Researcher: The target is the archaeal ribonuclease VapC: MSSSVRFLDSNVLVYAVVKPKKNVDERLAKIKERAREILRRIDRGEERVVTTVVHVSEIANVIESLANLTKAIEVVESVLNSESVTVLDVTKEDYIEATLVARERGVSVNDALAYVVMMRLGIREIYTFDERHFTSLGVKIV

The starting nanobody is: QVQLQESGGGLVQAGGSLRLSCAASGNNSGFNYMGWYRQAPGKEREFVAAIFSNGITNYADSVKGRFTISRDNAKNTVYLQMNSLKPEDTAVYYCASGNARYWGQGTQVTVSS

This is the structural model for those sequences.
Amino acid sequence: MSSSVRFLDSNVLVYAVVKPKKNVDERLAKIKERAREILRRIDRGEERVVTTVVHVSEIANVIESLANLTKAIEVVESVLNSESVTVLDVTKEDYIEATLVARERGVSVNDALAYVVMMRLGIREIYTFDERHFTSLGVKIV
Amino acid sequence: QVQLQESGGGLVQAGGSLRLSCAASGNNSGFNYMGWYRQAPGKEREFVAAIFSNGITNYADSVKGRFTISRDNAKNTVYLQMNSLKPEDTAVYYCASGNARYWGQGTQVTVSS
Repeated sequence: MSSSVRFLDSNVLVYAVVKPKKNVDERLAKIKERAREILRRIDRGEERVVTTVVHVSEIANVIESLANLTKAIEVVESVLNSESVTVLDVTKEDYIEATLVARERGVSVNDALAYVVMMRLGIREIYTFDERHFTSLGVKIV
Repeated sequence: QVQLQESGGGLVQAGGSLRLSCAASGNNSGFNYMGWYRQAPGKEREFVAAIFSNGITNYADSVKGRFTISRDNAKNTVYLQMNSLKPEDTAVYYCASGNARYWGQGTQVTVSS
């Protein structure tokens, strides 16, 4: 399956990187292990993914808040320097379209943005742990 | 603004081959994304193939194994090599860039039986 392109949602990195405050229940442990597995495949060049600069900004903000500034910078640099990750630009017009989809479908603006970009670029599969929003959008969660 | 110019379309017999070219110019001509789309009469425009700046490619299932997308960064040009053409490949083929925001005028491909 090396030729399929998948979208990488920001929460994959967040789950993989952020340490829990308390004991991890079985569900969260499985989510974190899945997230780490996805990232290991990307690091090895076995998986190639697409995301947007908006999703990178989300990663930066969330990791800074939940961990620290140094960790956020390191993670963002790693994503931007990866040969296995394509980070796409986003225009105001892209974001306007995302707000229309978000309002119509009842999903977050950034989830709608991912959907808009995916549909434009022929991408039908997404790595995400936000199953509810992306299932309602009709893309395949992997 | 980005300017896209397709070329290489034409009439070809089934089983034959064509190579389409898309030359990009203008501001922001370095792209994270270049893609090919096609539209047959009476149908919606559909995705065919894409190439990203890091060399990742993506293909519609209907063309996998028959079509190959490639890029010449020095010429800022993307190619679509179309082999084993079928009548159902008949369409106007469009090049797109800027996350499918900028579009060329299209080039006609007609595959006769």

How does it sit?

Modeller: Nothing here has been made or measured; structures and outcomes alike are predictions. With each chain numbered sequentially, the binder's CDR2 places F52 against target V5, V50, T86 and L121. CDR1 Y33 and framework F47 also meet target L121, while framework Y37 hydrogen-bonds to the target's R120 backbone. In CDR3, N99 hydrogen-bonds to target D89, and R101 forms a salt bridge with target D94.

Researcher: What do the binder substitutions N32->G, F52->P and N58->S do to affinity?

Modeller: They sharply reduce predicted affinity, leaving no reliable pose. Binder N32 only grazes the target, so losing F52's hydrophobic ring or N58's bond to the target's G122 backbone may matter more.

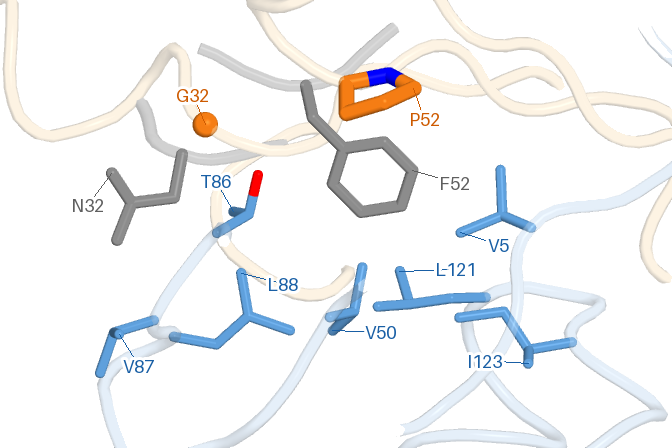
F52->P and N32->G near target V5, V50 and T86, with old side chains gray, new ones orange and target residues blue. In every panel, a dashed line is a polar contact in that particular model; a bond that most other predictions lack is treated as absent in the text.

Researcher: Choose a label for N32->L with N58->Y: beneficial, detrimental or neutral.

Modeller: Strongly detrimental, as modelled. Binder N58 normally rests on target V5, but this mutant cannot be placed confidently, so its contacts offer no explanation.

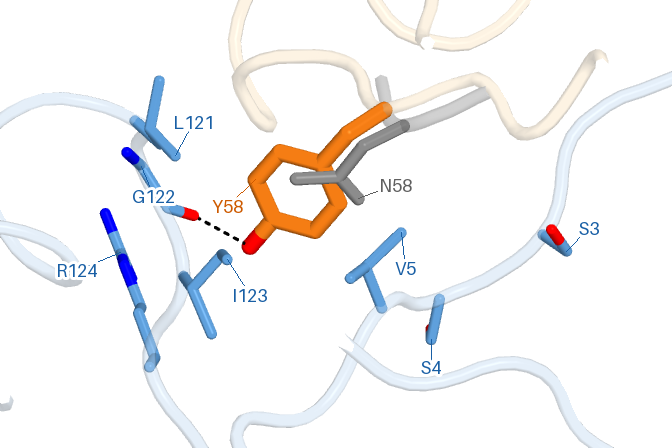
N58->Y near target V5, L121 and G122.

Researcher: Where does N32->D with N58->Y stand against the starting design?

Modeller: Ahead in predicted binding, becoming the best design so far. Binder Y58 spreads across target V5, L121, G122 and I123 and hydrogen-bonds to L121's backbone, perhaps outweighing contacts lost elsewhere in CDR2. Only binder position 32 differs from the previous mutant, so it matters, although D32 merely brushes target T86.

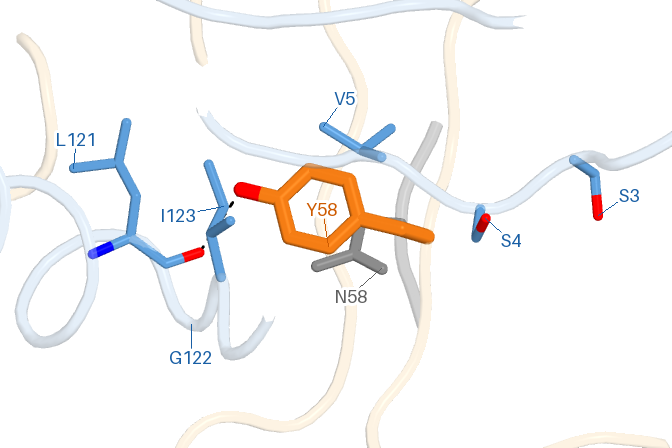
N58->Y near target V5, L121 and I123.

Researcher: Is this binder improved by G55->Y with Y58->F?

Modeller: It appears not; predicted binding worsens greatly, with no dependable pose. Phenylalanine lacks the hydroxyl that probably bonds to target L121. Binder G55 makes no steady contact, but its flexibility may help shape CDR2.

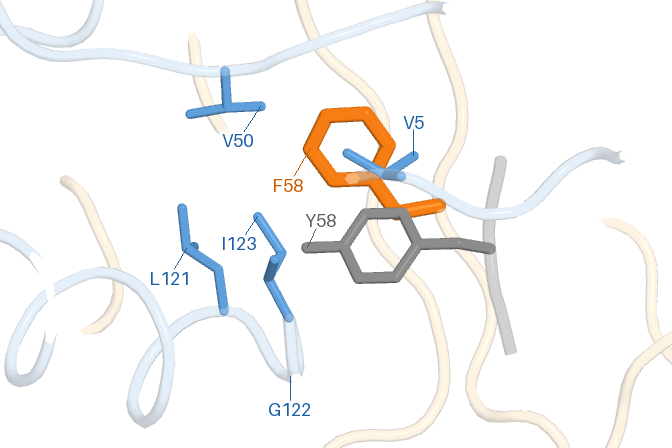
Y58->F near target V5, L121 and I123.

Researcher: Suppose someone swaps in I56->L. Is that an upgrade?

Modeller: Yes, a predicted upgrade, and it is kept. Isoleucine contacts target R48; leucine also reaches V5, and binder N54's backbone gains a hydrogen bond to target R48. Moving the side-chain branch outward may help the loop settle.

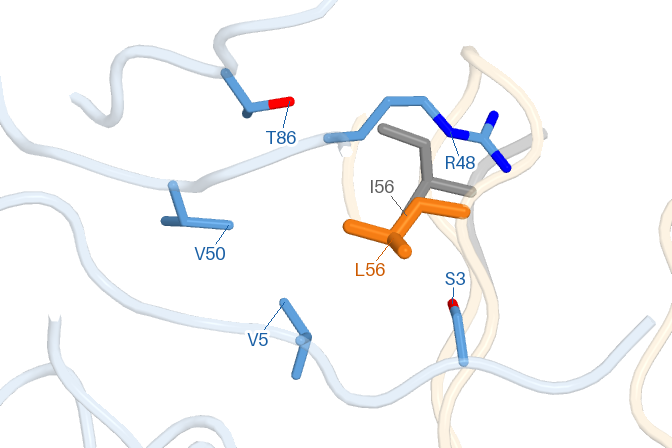
I56->L near target V5 and R48.

Researcher: What do Y33->A, T57->Y and Y58->G do to affinity?

Modeller: They leave predicted affinity about the same and are not kept. Binder A33 still meets target L121, but binder G58 surrenders tyrosine's packing and hydrogen bond. The pose shifts: binder Y57 meets target S2, and binder F52 trades target T86 for V5, L121 and I123. That may compensate, even as CDR3 loses bonds to target D89.

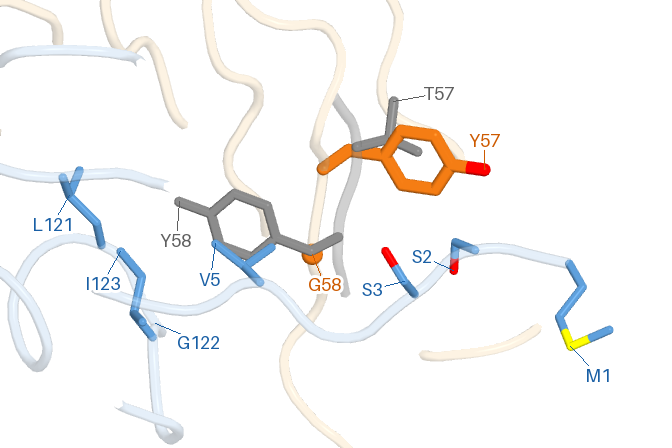
Y58->G and T57->Y near target S2, V5 and I123.

Researcher: Which label fits D32->E, F52->L and N54->E together?

Modeller: Detrimental, by a large predicted margin. Binder E32 remains peripheral, L52 only skims target V50 and T86 where phenylalanine packs, and binder E54 loses the bond to target E83's backbone. Poorer packing and repulsion between the glutamates are both plausible.

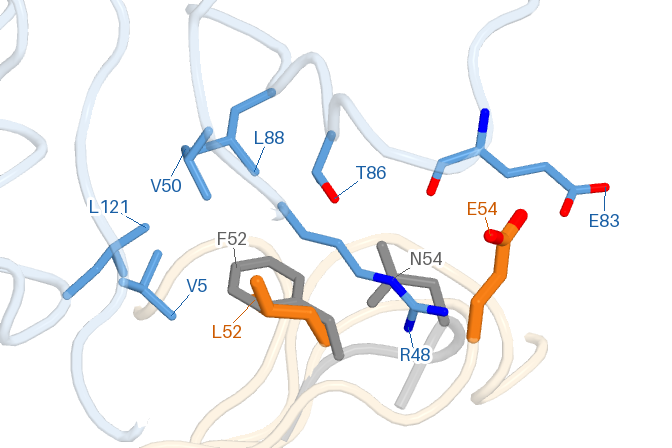
N54->E and F52->L near target V50, E83 and T86.

Researcher: Where does the mutant with G30->L, D32->K and T57->S stand?

Modeller: Ahead in the predictions, and all three carry forward. Unlike aspartate, the longer binder K32 lies against target T86 and hydrogen-bonds to V87's backbone. Binder Y33 gains a bond to target L121's backbone, while binder L30 and S57 make little or no contact. No substitution earns the credit alone.

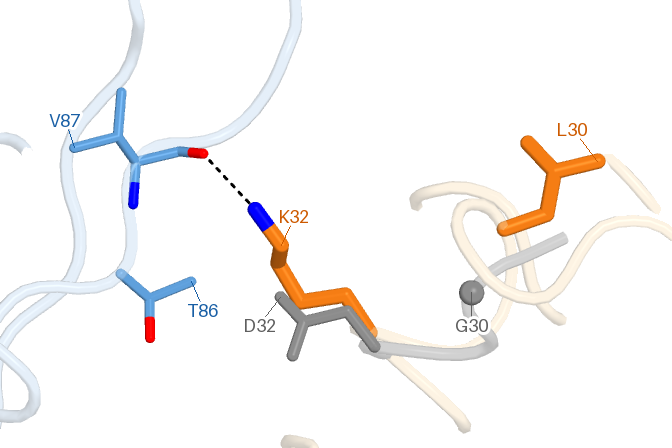
D32->K and G30->L with target T86 and V87.

Researcher: Is the binder improved by K32->N, Y33->F and Y59->V?

Modeller: It appears so computationally, making this the best design so far. The contacts do not explain it: binder N32 and F33 give up hydrogen bonds to target V87 and L121, though the ring stays against L121, and binder V59 just grazes target S2.

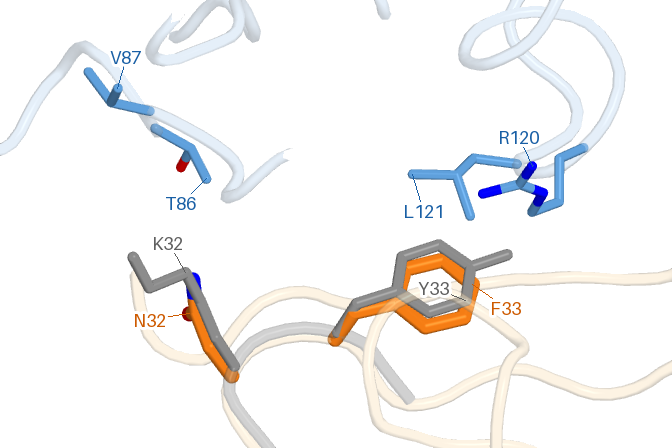
Y33->F and K32->N near target T86, V87 and L121.

Researcher: Suppose F33->Y goes in alone. An upgrade?

Modeller: No, a predicted wash, so binder F33 stays. Both rings lean on target L121, and tyrosine restores the backbone hydrogen bond. That bond may only repay the cost of taking the hydroxyl out of water.

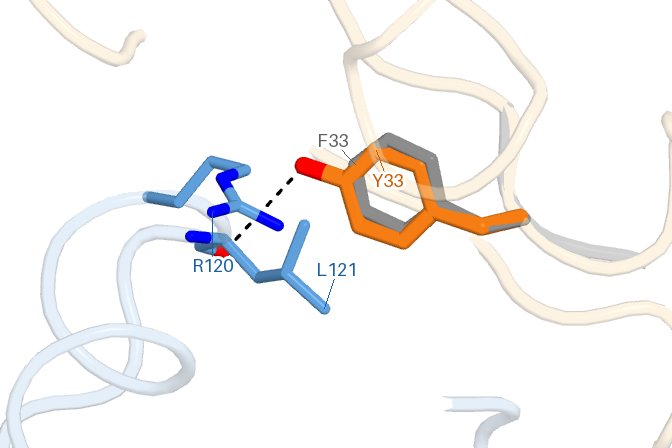
F33->Y near target R120 and L121.

Researcher: What does L56->I do to affinity?

Modeller: It reduces predicted affinity, so leucine stays. Here both isomers contact target V5 and R48, suggesting that leucine's advantage lies in finer fit or backbone preference rather than simply reaching V5.

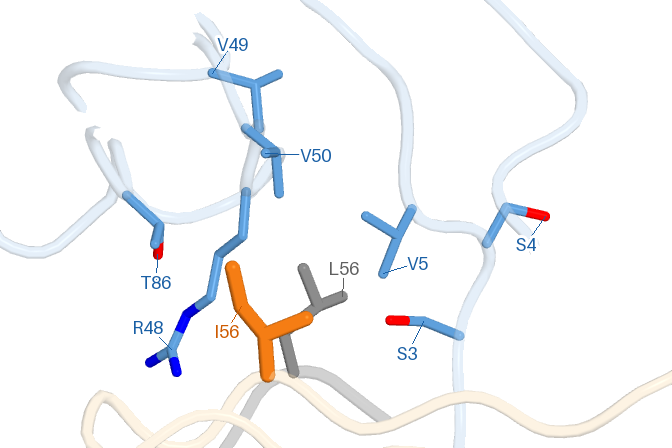
L56->I near target V5 and R48.

Researcher: Choose a label for F52->Y, L56->W and R101->Q.

Modeller: Strongly detrimental, as modelled, with no trustworthy pose. Larger side chains may crowd the places where binder F52 meets target V50 and T86 and binder L56 meets target V5 and R48. Glutamine also lacks the charge for the salt bridge to target D94.

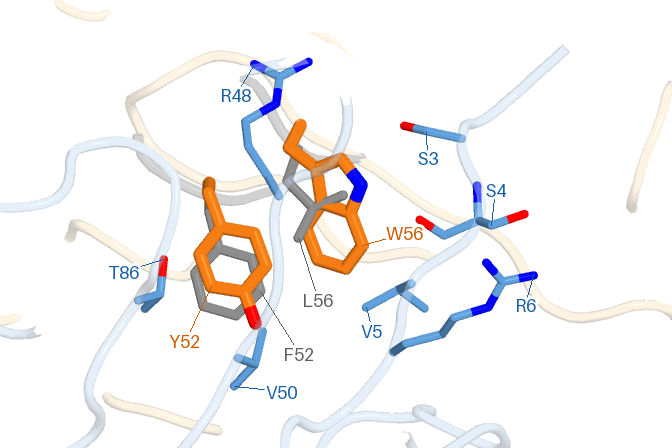
L56->W and F52->Y, laid onto the earlier design's pose, near target V5, R48 and V50.

Researcher: Where does the mutant with F33->Y, G55->L and S57->T stand?

Modeller: Behind the best design so far in predicted binding. Binder Y33 again bonds to target L121, binder L55 brushes target R48 just as glycine does, and binder T57 loses serine's backbone bond to target S3. Since F33->Y alone is neutral, the CDR2 substitutions are likelier causes.

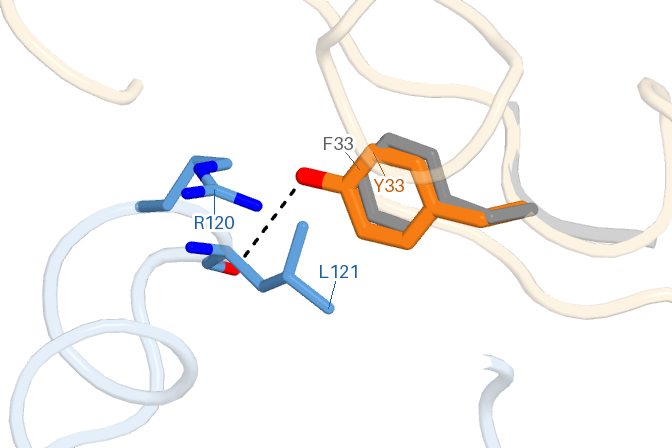
F33->Y near target R120 and L121.

Researcher: Is the binder improved by N32->S, N54->E and V59->Y?

Modeller: It appears not; computed binding is much worse. Binder S32 loses a faint contact with target T86, and binder Y59 settles against target S2. Binder E54 exchanges the bonds to target R48 and E83 for one to T86, again suggesting that an acidic side chain fits poorly near E83.

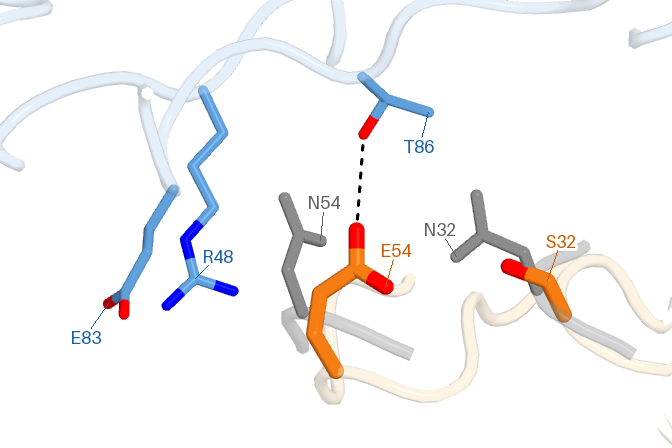
N54->E and N32->S with target R48, E83 and T86.

Researcher: Suppose someone swaps in G55->E and Y58->T. Is that an upgrade?

Modeller: No, a large predicted downgrade. Binder T58 keeps target V5 but lets go of G122, I123 and the bond to L121, with nothing gained in return. Binder E55 still only skims target R48, despite their opposite charges, and binder N54 loses its bond to target E83, so the loop may be disturbed.

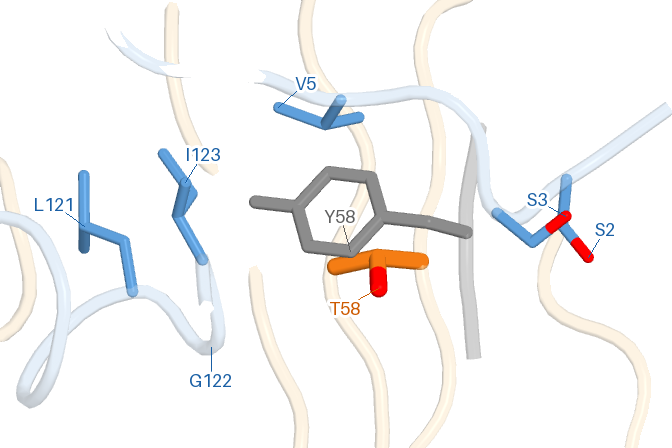
Y58->T near target V5, L121 and I123.

Researcher: What do F52->L, Y58->R and A100->V do to affinity?

Modeller: They greatly reduce modelled affinity, and the pose becomes uncertain. Two packing rings disappear, and arginine would bring charge to the hydrophobic patch at target V5 and I123. Valine might also crowd target R120, where binder A100 rests.

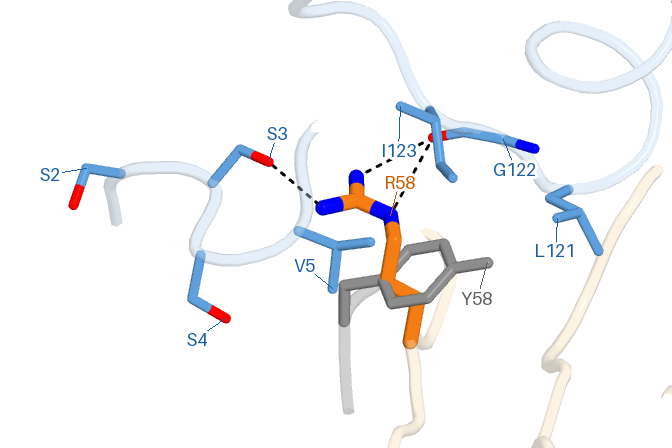
Y58->R near target V5, G122 and I123.

Researcher: Which label fits F33->Y, N54->W and Y58->D?

Modeller: Severely detrimental in the predictions, with no reliable placement. Tyrosine is tolerated at binder position 33, which points to the other two. Tryptophan may disrupt asparagine's bonds to target R48 and E83, while aspartate would put a charge where tyrosine covers nonpolar surface.

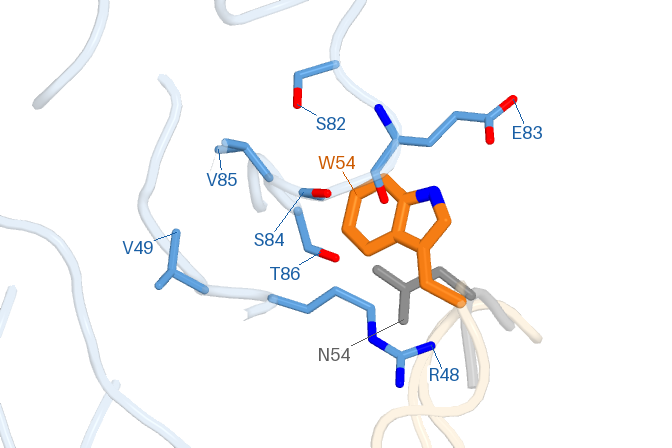
N54->W, laid onto the earlier design's pose, near target R48, E83 and T86.

Researcher: Where does the mutant with N32->K, F33->Y and N99->Y stand?

Modeller: Far behind in predicted binding. Binder K32 finds no steady contact this time, and binder Y33 stays on target L121. Binder Y99 presses on target T86, L88 and L121, where asparagine touches lightly at most. But binder F52 leaves target V50 and T86 for R48, and binder N54 loses target E83, so the new ring may displace CDR2.

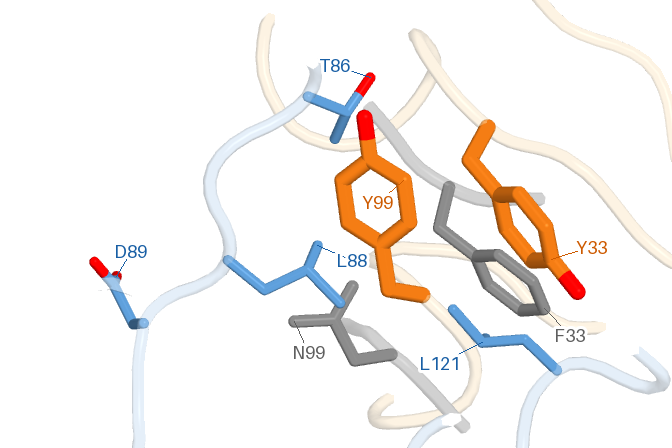
N99->Y and F33->Y near target T86, L88 and L121.

Researcher: Which design is best overall?

Modeller: The one carrying G30->L, Y33->F, I56->L, T57->S, N58->Y and Y59->V, with position 32 back at asparagine. It is predicted to bind far better than the start, with a confidently modelled interface. Its sequence is: QVQLQESGGGLVQAGGSLRLSCAASGNNSLFNFMGWYRQAPGKEREFVAAIFSNGLSYVADSVKGRFTISRDNAKNTVYLQMNSLKPEDTAVYYCASGNARYWGQGTQVTVSS

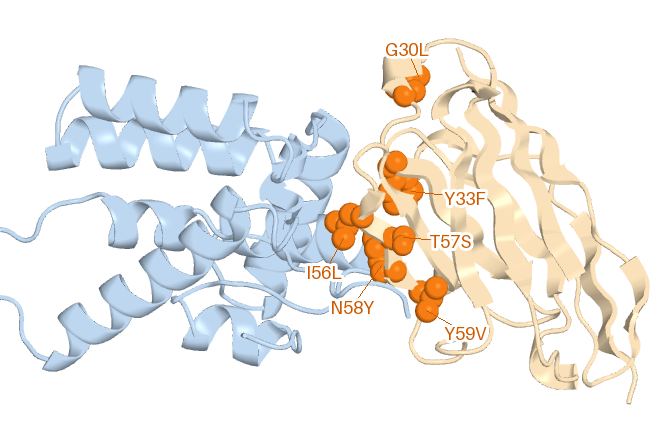
The final complex, with the target pale blue, the binder pale orange and side chains that differ from the start as orange spheres.

Researcher: What does this target want from a binder?

Modeller: The predictions favor a CDR2 that covers hydrophobic surface and bonds to the backbone around it. That means tyrosine at 58 over target V5, G122 and I123, phenylalanine at 52 on target V50 and T86, and leucine rather than isoleucine at 56. They also favor asparagine at 54 beside target R48 and E83, with glycine at 55 and serine at 57, though these are judged only in combinations.

Either phenylalanine or tyrosine serves at binder position 33 against target L121. Binder Y37, F47 and A100 hold the target stretch from R120 to G122, and binder R101 supplies the positive charge for target D94. The predictions disfavor combinations that replace binder F52 or G55, put glutamate or tryptophan at 54, add a ring at 99, or remove Y58 without new packing to compensate.